# Antibody Fv mutations against a BFN domain-containing protein

The target was a BFN domain-containing protein from a Candidatus Rokubacteria bacterium.

Target sequence: MDAPVSSKAAPAKMVHFLADLLTELRVPGTLVAVEVEDASYRVTLALAERGLAVYPLSAWDVSRSLRGDPAAREALGRTLARLVAGTAG

Starting Fv, with VH and VL each numbered sequentially: VH: QVQLQQSGAEVMKPGASVKISCKGTGYTFTNYNIEWVKQRPGHGLERIGEIFPTYGIANYNEKFRGKATFTADKSSKTAYMQLSSLTSEDSAVYYCARVNRPITGMDYWGQGTSVTVSS VL: DVLMTQTPLSLPVSLGDQASISCRSSQSFVGSSGKAYVEWYLQKPGQSPKLLIYKVSNRASGVPDRFSGSGSGTDFTLKISRVEAEDLGVYYCFQYYNGKGTFGGGTKLEIK

This is the structural model for those sequences.
């Protein structure tokens, strides 16, 4: 158990949005959970070589991306890819 | 002008390992994932997995976890797939393909590398 | 895991016919754009596969407009309005979503 029970599951449309983003940007990994915790989302990915890993994303970056800002979507995807690469390192 | 050039055919013994190369030219190699695909004679296409060369991260079809290993060398613009513990089931043509992220499709493919595992 | 069931296995045609190939996914994935991530590939004899259609209905660069893709939910179709000799070969559907991708079993388009 990595996280306190205080977090809440994100709405389904947010989960679908992040899964779409990972898919379109071909960020390696499989989204298995998204939880809301204060000003951030906790994104759990299944990684081929590491099992489950949890990555924080700022609510502001996600919100801008959800509203359709193409630059914010790209930046968020690259942030996820960089975070995954750093923990693989 | 985009080209993916794969290494030549391999004839291997059971239990050996083989490493197939895929060199990408005519584009910025590190901007695109490389997908690996298997095609056995008389069978269709089967996805092995992909690598993101910029970060060296890979994602494998579960069926091939432990069988296939992906690496990439950014300086030589080359992706590699190693297949371990070869059996006759590994005899196939193996393709690499470039993933075009905006369309999420495999828009350019290598010529294929034939691996024959003979007993 | 997602299964992609492709029908028919073999599709004999005369040149100039319309051809229709079906692909069914065991699980529905619809992106935030309302489109699924389904692609179609053609592999001509002795050649590498070639991308024809991406995101259900978008033709890849250089693909003639006689090729069209459609579908939603779990059911997807590739149509060729007037089959030409260069269209012969094996067609594969493919779905990618959330790190997982699966090819259909293939449909051989061949002359009657």
């Amino acid at each position: 158990m990595d996280a306190p029970v205080s977090s809440k599951a994100a709405p389904a449309k947010m989960v679908h949005f992040l899964a779409d983003l990972l898919t379109e940007l071909r960020v390696p990994g499989t989204l298995v959970a998204v939880e809301v915790e204060d000003a951030s989302y906790r994104v759990t990915l299944a990684l081929a070589e590491r099992g489950l890993a949890v990555y924080p994303l700022s609510a502001w970056d996600v919100s801008r991306s959800l509203r359709g800002d193409p630059a914010a979507r790209e930046a968020l995807g690259r942030t996820l890819a960089r975070l995954v690469a750093g923990t693989a390192g | 002008q985009v080209q993916l050039q794969q290494s030549g055919a391999e004839v291997m013994k059971p239990g050996a390992s083989v490493k197939i190369s895929c060199k990408g030219t005519g584009y910025t190699f590190t901007n695109y994932n490389i997908e690996w695909v298997k095609q056995r004679p008389g069978h269709g296409l089967e996805r092995i997995g992909e690598i993101f060369p910029t970060y060296g991260i890979a994602n494998y079809n579960e069926k091939f976890r432990g069988k296939a290993t992906f690496t990439a060398d950014k300086s030589s613009k080359t992706a590699y797939m190693q297949l371990s513990s070869l059996t006759s089931e590994d005899s196939a043509v193996y393709y690499c393909a470039r993933v075009n992220r905006p369309i999420t499709g495999m828009d350019y493919w290598g010529q294929g590398t034939s691996v024959t595992v003979s007993s | 895991d997602v299964l992609m069931t492709q029908t028919p296995l073999s599709l004999p045609v005369s040149l100039g016919d319309q051809a229709s190939i079906s692909c069914r996914s065991s699980q529905s994935f619809v992106g935030s754009s309302g489109k699924a991530y389904v692609e179609w590939y053609l592999q001509k004899p002795g050649q590498s596969p070639k991308l024809l259609i991406y995101k259900v209905s978008n033709r890849a660069s250089g693909v003639p407009d006689r090729f069209s893709g459609s579908g939603s939910g779990t059911d997807f179709t590739l149509k060729i309005s007037r089959v030409e000799a260069e269209d012969l070969g094996v067609y594969y559907c493919f779905q990618y979503y959330n790190g997982k991708g699966t090819f259909g079993g293939g449909t051989k388009l061949e002359i009657k």

All structures, and all judgments of whether a mutation strengthened, weakened or preserved binding, were computed rather than measured.

## Trial 1: VH Ile57Val and VL Tyr96Glu

The variant carrying VH Ile57Val and VL Tyr96Glu was predicted to lose affinity relative to the starting design, which remained the current lead. VH Ile57, in CDR-H2, had rested against target Pro28, Val84 and Ala85, while VL Tyr96, in CDR-L3, had lain against target Thr23 and Arg26. The variant could not be placed reliably on the target. Valine shortened a hydrophobic contact and glutamate replaced an aromatic ring with a charge, so either could have been responsible.

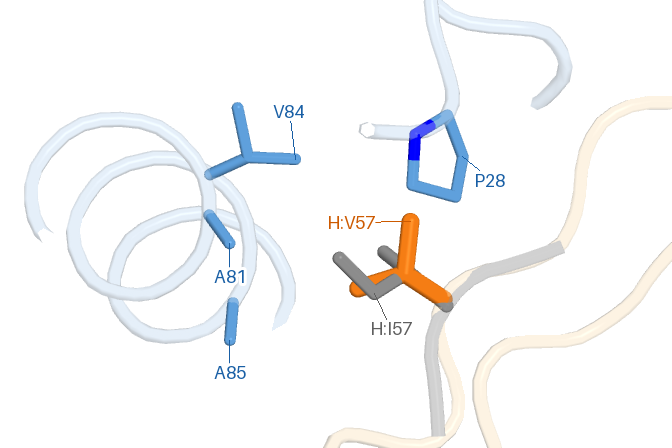
VH Ile57Val laid onto the earlier pose near target Pro28, Ala81, Val84 and Ala85, with the old side chain in gray, the new one in orange and target residues in blue. Each close-up shows one of several predicted models, with close polar atoms joined by dashes; the discussion ignores those that don't recur across predictions.

## Trial 2: VL Asn98Ser

VL Asn98Ser tended to worsen predicted binding and was dropped. Asn98, in CDR-L3, had formed hydrogen bonds through its backbone to target Thr23 and Thr30. It had also touched Thr30 and Leu31 in a target strand, with its side chain hydrogen-bonded to the Leu31 backbone. With serine, no dependable binding arrangement emerged, perhaps because the shorter side chain could not reach that strand.

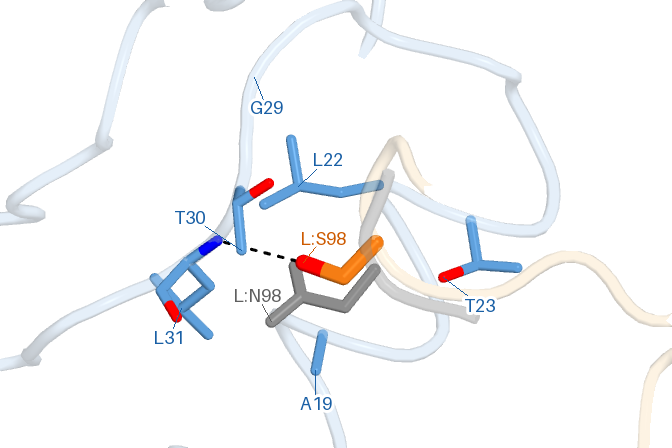
VL Asn98Ser with target Ala19, Leu22, Thr23, Gly29, Thr30 and Leu31.

## Trial 3: VH Ala58Phe

For VH Ala58Phe, the computed change in binding was a large increase, and the variant became the current lead. Ala58, in CDR-H2, had only grazed target Pro28 and Ala48. Phenylalanine settled against the target loop at Ala48 and Glu49. Its broad ring probably covered surface that a methyl group had left exposed, since even a charged residue such as glutamate offers nonpolar carbons to lean on.

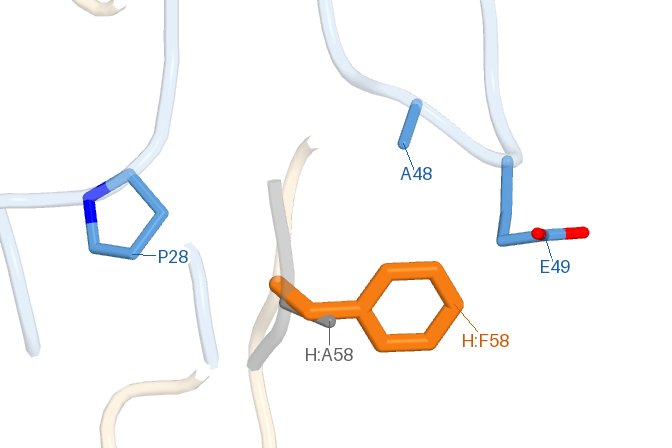
VH Ala58Phe with target Pro28, Ala48 and Glu49.

## Trial 4: VH Asn59Met and VH Arg101Tyr

Combining VH Asn59Met with VH Arg101Tyr was likely a setback for predicted binding, and neither was kept. In CDR-H2, Asn59 had touched target Pro28, whereas methionine reached Gly29 and Leu47 instead. In CDR-H3, Arg101 had contacted target Leu25 and Arg26, but tyrosine retained only Leu25.

Elsewhere, VH Glu50 gained close contact with target Arg26, and VL Tyr37 lost its hydrogen bond to target Glu24. The new contacts apparently did not repay the lost ones, although the cost could not be assigned to either mutation.

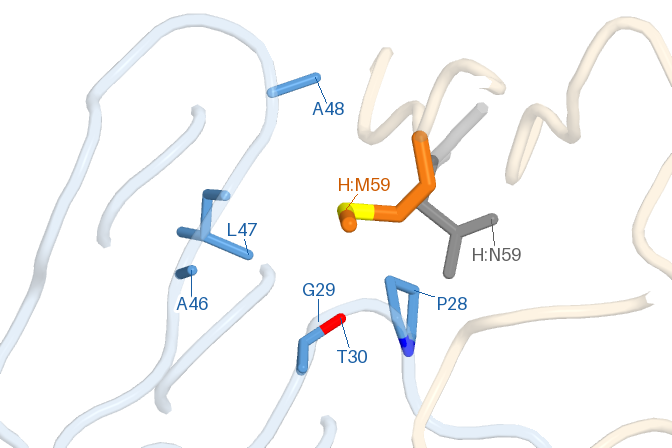
VH Asn59Met with target Pro28, Gly29, Thr30, Ala46, Leu47 and Ala48.

## Trial 5: VL Asn98Pro

The VL Asn98Pro variant was expected to lose much of the current lead's affinity and was discarded. The model found no convincing fit to replace the hydrogen bonds from Asn98 to target Thr23, Thr30 and Leu31. Like serine, proline lacks the side-chain amide. It also has no backbone NH and restricts the shape of a loop, which may have added to the penalty.

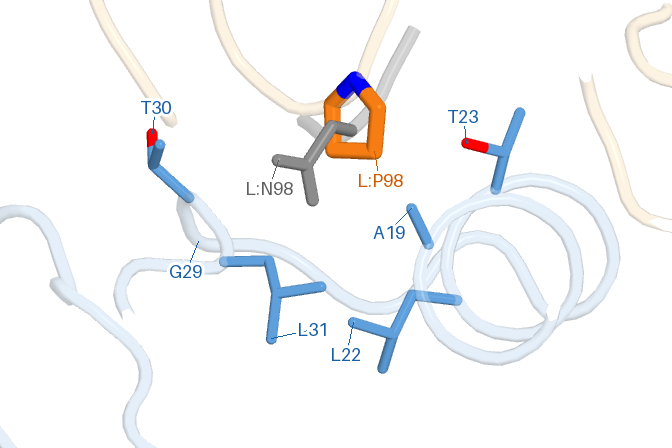
VL Asn98Pro with target Ala19, Leu22, Thr23, Gly29, Thr30 and Leu31.

## Trial 6: VH Ile57Phe

VH Ile57Phe tended to weaken modelled binding, so isoleucine stayed. Phenylalanine preserved the contacts with target Pro28 and Val84 but lost the one with Ala85. A branched aliphatic side chain seemed to fit between the target's loop and helix better than a flat ring did. The close approach of two positive charges, VH Arg47 and target Arg26, also disappeared, but any relief was evidently insufficient.

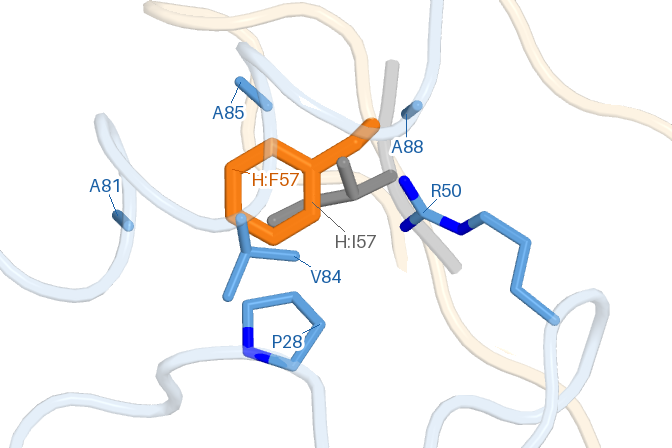
VH Ile57Phe with target Pro28, Arg50, Ala81, Val84, Ala85 and Ala88.

## Trial 7: VH Phe58Leu

The predicted change in binding for VH Phe58Leu was a large decrease, and the current lead kept its phenylalanine. That ring had covered target Ala48 and Glu49, while the leucine variant had no well-defined position on the target. Alanine and leucine had now both fared much worse than phenylalanine, suggesting that this site rewarded a broad aromatic surface more than hydrophobicity alone.

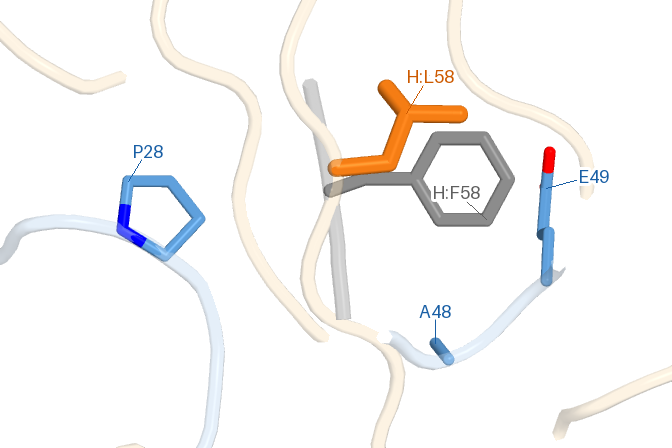
VH Phe58Leu with target Pro28, Ala48 and Glu49.

## Trial 8: VL Gly31Ile

VL Gly31Ile was likely a wash for predicted affinity and was not carried forward. Gly31, in CDR-L1, had just brushed target His16, and isoleucine leaned against Asp20 on the same helix. Meanwhile, VH Thr104 lost both its contact with target Glu24 and its backbone hydrogen bond to Arg26. The gain and losses may have cancelled, or none may have mattered much.

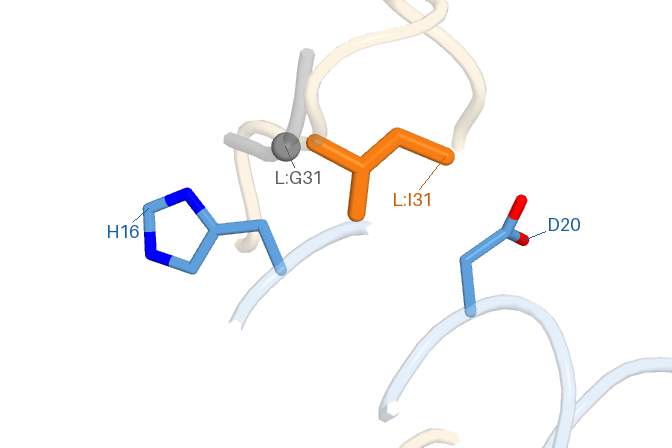
VL Gly31Ile with target His16 and Asp20.

## Trial 9: VL Asn98Phe

The VL Asn98Phe variant was predicted to bind far more weakly than the current lead and was set aside. Where Asn98 had linked target Thr23 to Thr30 and Leu31, phenylalanine left the complex unresolved. Its ring could not reproduce the hydrogen bond to the Leu31 backbone and may have crowded the site. Small, cyclic and aromatic replacements had all fallen short, pointing to a need for asparagine's particular reach and polarity.

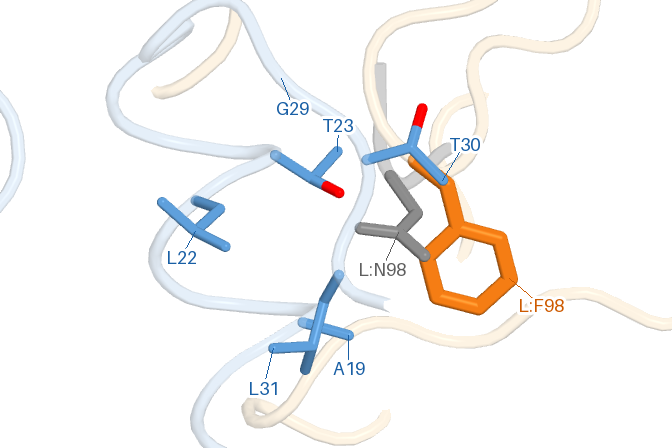
VL Asn98Phe laid onto the earlier pose near target Ala19, Leu22, Thr23, Gly29, Thr30 and Leu31.

## Trial 10: VL Tyr96Ser

VL Tyr96Ser sharply worsened computed binding and was not retained. Tyr96 had lain against target Thr23 and Arg26, and no trustworthy complex was obtained with serine. Serine kept a hydroxyl but lacked the ring, which had probably supported the long arginine side chain. Loss of that ring could also have contributed to the result for Tyr96Glu in trial 1.

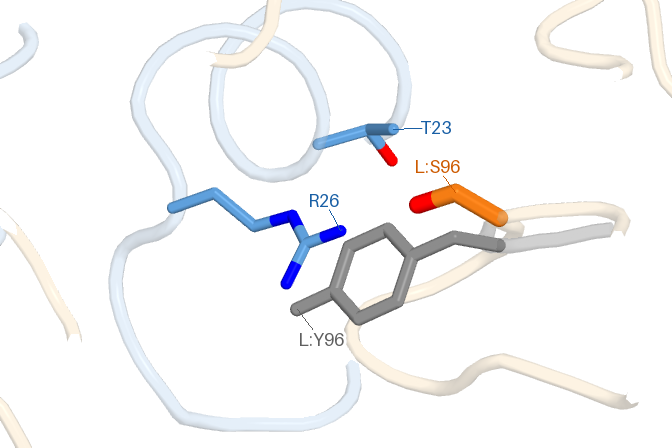
VL Tyr96Ser laid onto the earlier pose near target Thr23 and Arg26.

## Trial 11: VL Gly99Ile

For VL Gly99Ile, the modelled change in binding was a steep drop, so glycine stayed. Gly99, in CDR-L3, had made only glancing contact with target Gly29 and Thr30, yet the placement of the isoleucine variant was uncertain. Such light contacts did not explain the loss. There may have been no room for a branched side chain, or glycine's flexibility may have helped position the neighboring VL Asn98.

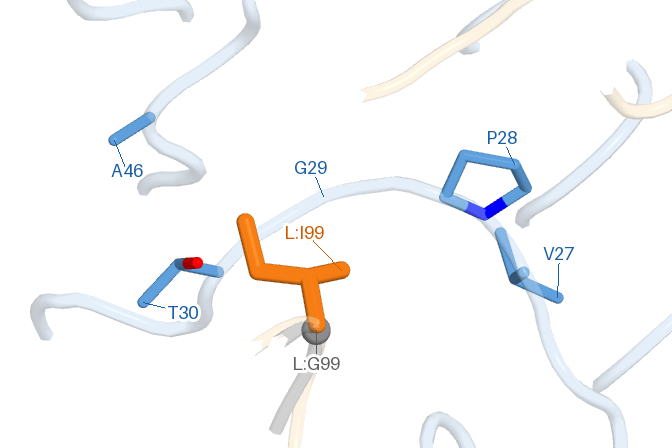
VL Gly99Ile laid onto the earlier pose near target Val27, Pro28, Gly29, Thr30 and Ala46.

## Trial 12: VH Asn33Gly

VH Asn33Gly was likely a major setback for predicted affinity and was dropped. Asn33, in CDR-H1, had hydrogen-bonded to the backbone of target Arg26. Glycine had no side chain to make that bond, and the model did not settle on a credible complex. The asparagine probably helped hold Arg26 in place for its salt bridges with VH Glu35 and Glu50.

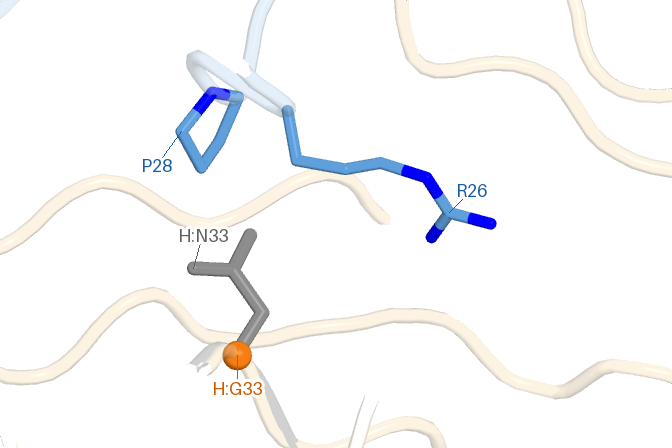
VH Asn33Gly laid onto the earlier pose near target Arg26 and Pro28.

## Trial 13: VH Phe52Trp

The VH Phe52Trp variant was predicted to gain substantial affinity and became the current lead, with VH Phe58 retained. In the preceding lead, Phe52 in CDR-H2 had engaged only target Pro28. Tryptophan contacted Val27 and Pro28 in the loop as well as Arg78 and Ala81 in the nearby helix. The larger ring system probably filled the space between them more completely.

VH Asn59 also gained contact with target Gly29 and a hydrogen bond to the Ala48 backbone, and VL Ser32 gained a hydrogen bond to target Asp20. A salt bridge between VL Lys35 and target Glu24 was lost.

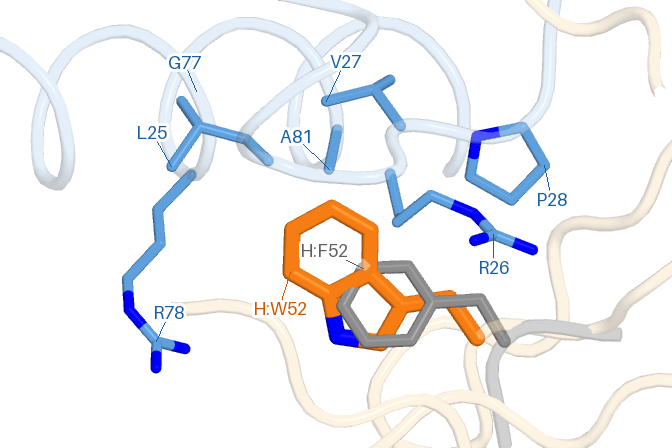
VH Phe52Trp with target Leu25, Arg26, Val27, Pro28, Gly77, Arg78 and Ala81.

## Trial 14: VH Thr104Tyr

VH Thr104Tyr tended to leave predicted binding alone, and the current lead was unchanged. Thr104, in CDR-H3, had touched target Glu24 and hydrogen-bonded through its backbone to Arg26. Tyrosine made no persistent contact with the target, but the salt bridge between VL Lys35 and target Glu24 returned and may have compensated. As in trial 8, the Thr104 contacts appeared replaceable.

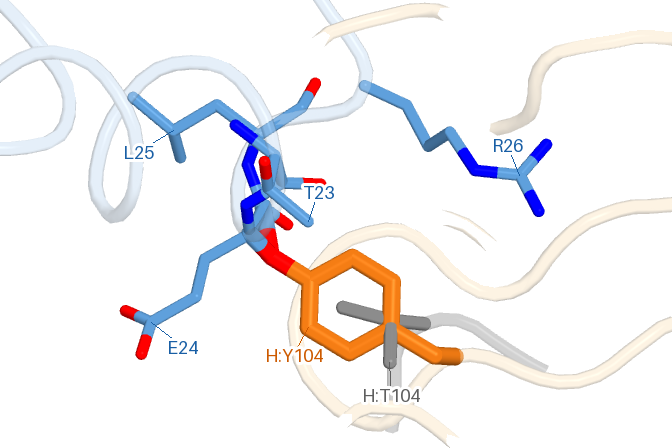
VH Thr104Tyr with target Thr23, Glu24, Leu25 and Arg26.

## Trial 15: VL Tyr97Asn and VL Asn98Leu

The computed change in binding for VL Tyr97Asn with VL Asn98Leu was a large decrease, and both were discarded. Tyr97, in CDR-L3, had rested on target Ala19 and Thr23 and hydrogen-bonded to Asp20, whereas asparagine scarcely reached Thr23. Leu98 preserved the backbone hydrogen bonds to target Thr23 and Thr30 and touched Ala19 and Leu31, but could not bond to the Leu31 backbone.

VH Glu50 also lost contact with target Pro28, and VH Asn59 lost its interactions with Gly29 and Ala48. Removing either the ring or the amide could have loosened the interface, and the trial did not separate them.

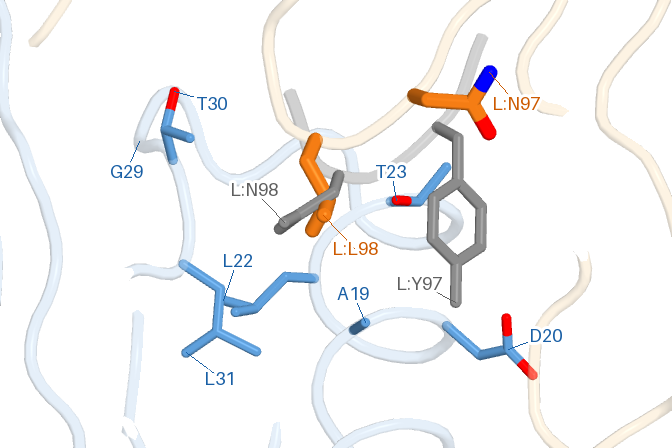
VL Tyr97Asn and VL Asn98Leu with target Ala19, Asp20, Leu22, Thr23, Gly29, Thr30 and Leu31.

## Trial 16: VH Asn31Asp and VL Tyr97Trp

Pairing VH Asn31Asp with VL Tyr97Trp was likely an improvement in predicted binding, and both entered the current lead. VH Asn31, in CDR-H1, had made no lasting target contact. Aspartate only skimmed target Arg78, though its charge was complementary. VL Trp97 gave up tyrosine's hydrogen bond to target Asp20 but spread along the helix over His16, Ala19, Asp20 and Thr23.

New hydrogen bonds joined VH Tyr55 to target Arg78, VH Tyr60 to target Glu49, and the VL Val30 backbone to target His16. Wider coverage of the helix was a plausible source of the gain, but neither mutation was tested alone.

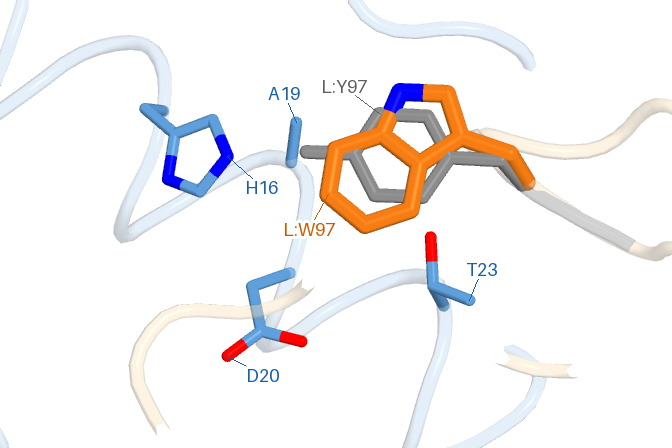
VL Tyr97Trp with target His16, Ala19, Asp20 and Thr23.

## Final design

The best design overall carried VH Asn31Asp, Phe52Trp and Ala58Phe, together with VL Tyr97Trp. It was predicted to bind far better than the starting Fv, and its interface was modelled with confidence.

Final sequence: VH: QVQLQQSGAEVMKPGASVKISCKGTGYTFTDYNIEWVKQRPGHGLERIGEIWPTYGIFNYNEKFRGKATFTADKSSKTAYMQLSSLTSEDSAVYYCARVNRPITGMDYWGQGTSVTVSS VL: DVLMTQTPLSLPVSLGDQASISCRSSQSFVGSSGKAYVEWYLQKPGQSPKLLIYKVSNRASGVPDRFSGSGSGTDFTLKISRVEAEDLGVYYCFQYWNGKGTFGGGTKLEIK

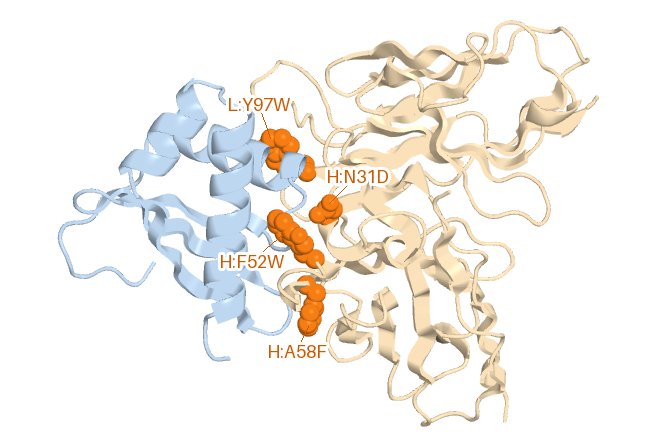
The whole final complex, with the target in pale blue, the Fv in pale orange and the side chains that differ from the start as orange spheres.

## What the predictions favored

The modelled interface centered on target Arg26, held by salt bridges from VH Glu35 and Glu50, a hydrogen bond from VH Asn33 to its backbone, and the ring of VL Tyr96. The predictions favored keeping that asparagine and tyrosine, while the glutamates went untested. They also favored the amide of VL Asn98 against the backbone of target Leu31, with glycine beside it at VL 99.

Around this core, the predictions favored large aromatics where there was surface to cover: tryptophan at VH 52 between target Pro28 and the Arg78 helix, and phenylalanine at VH 58 beside the target's Ala48–Glu49 loop. Tryptophan at VL 97 along the His16–Thr23 helix was favored only in combination with VH Asp31. The patch of target Pro28, Val84 and Ala85 suited isoleucine at VH 57.

Extra bulk brought no predicted benefit at VL 31 or VH 104. The predictions argued against a ring at VH 57, a branched side chain at VL 99, giving up the aromatics at VH 58 or VL 96, and removing the asparagines at VH 33 and VL 98 that bonded to the target's backbone.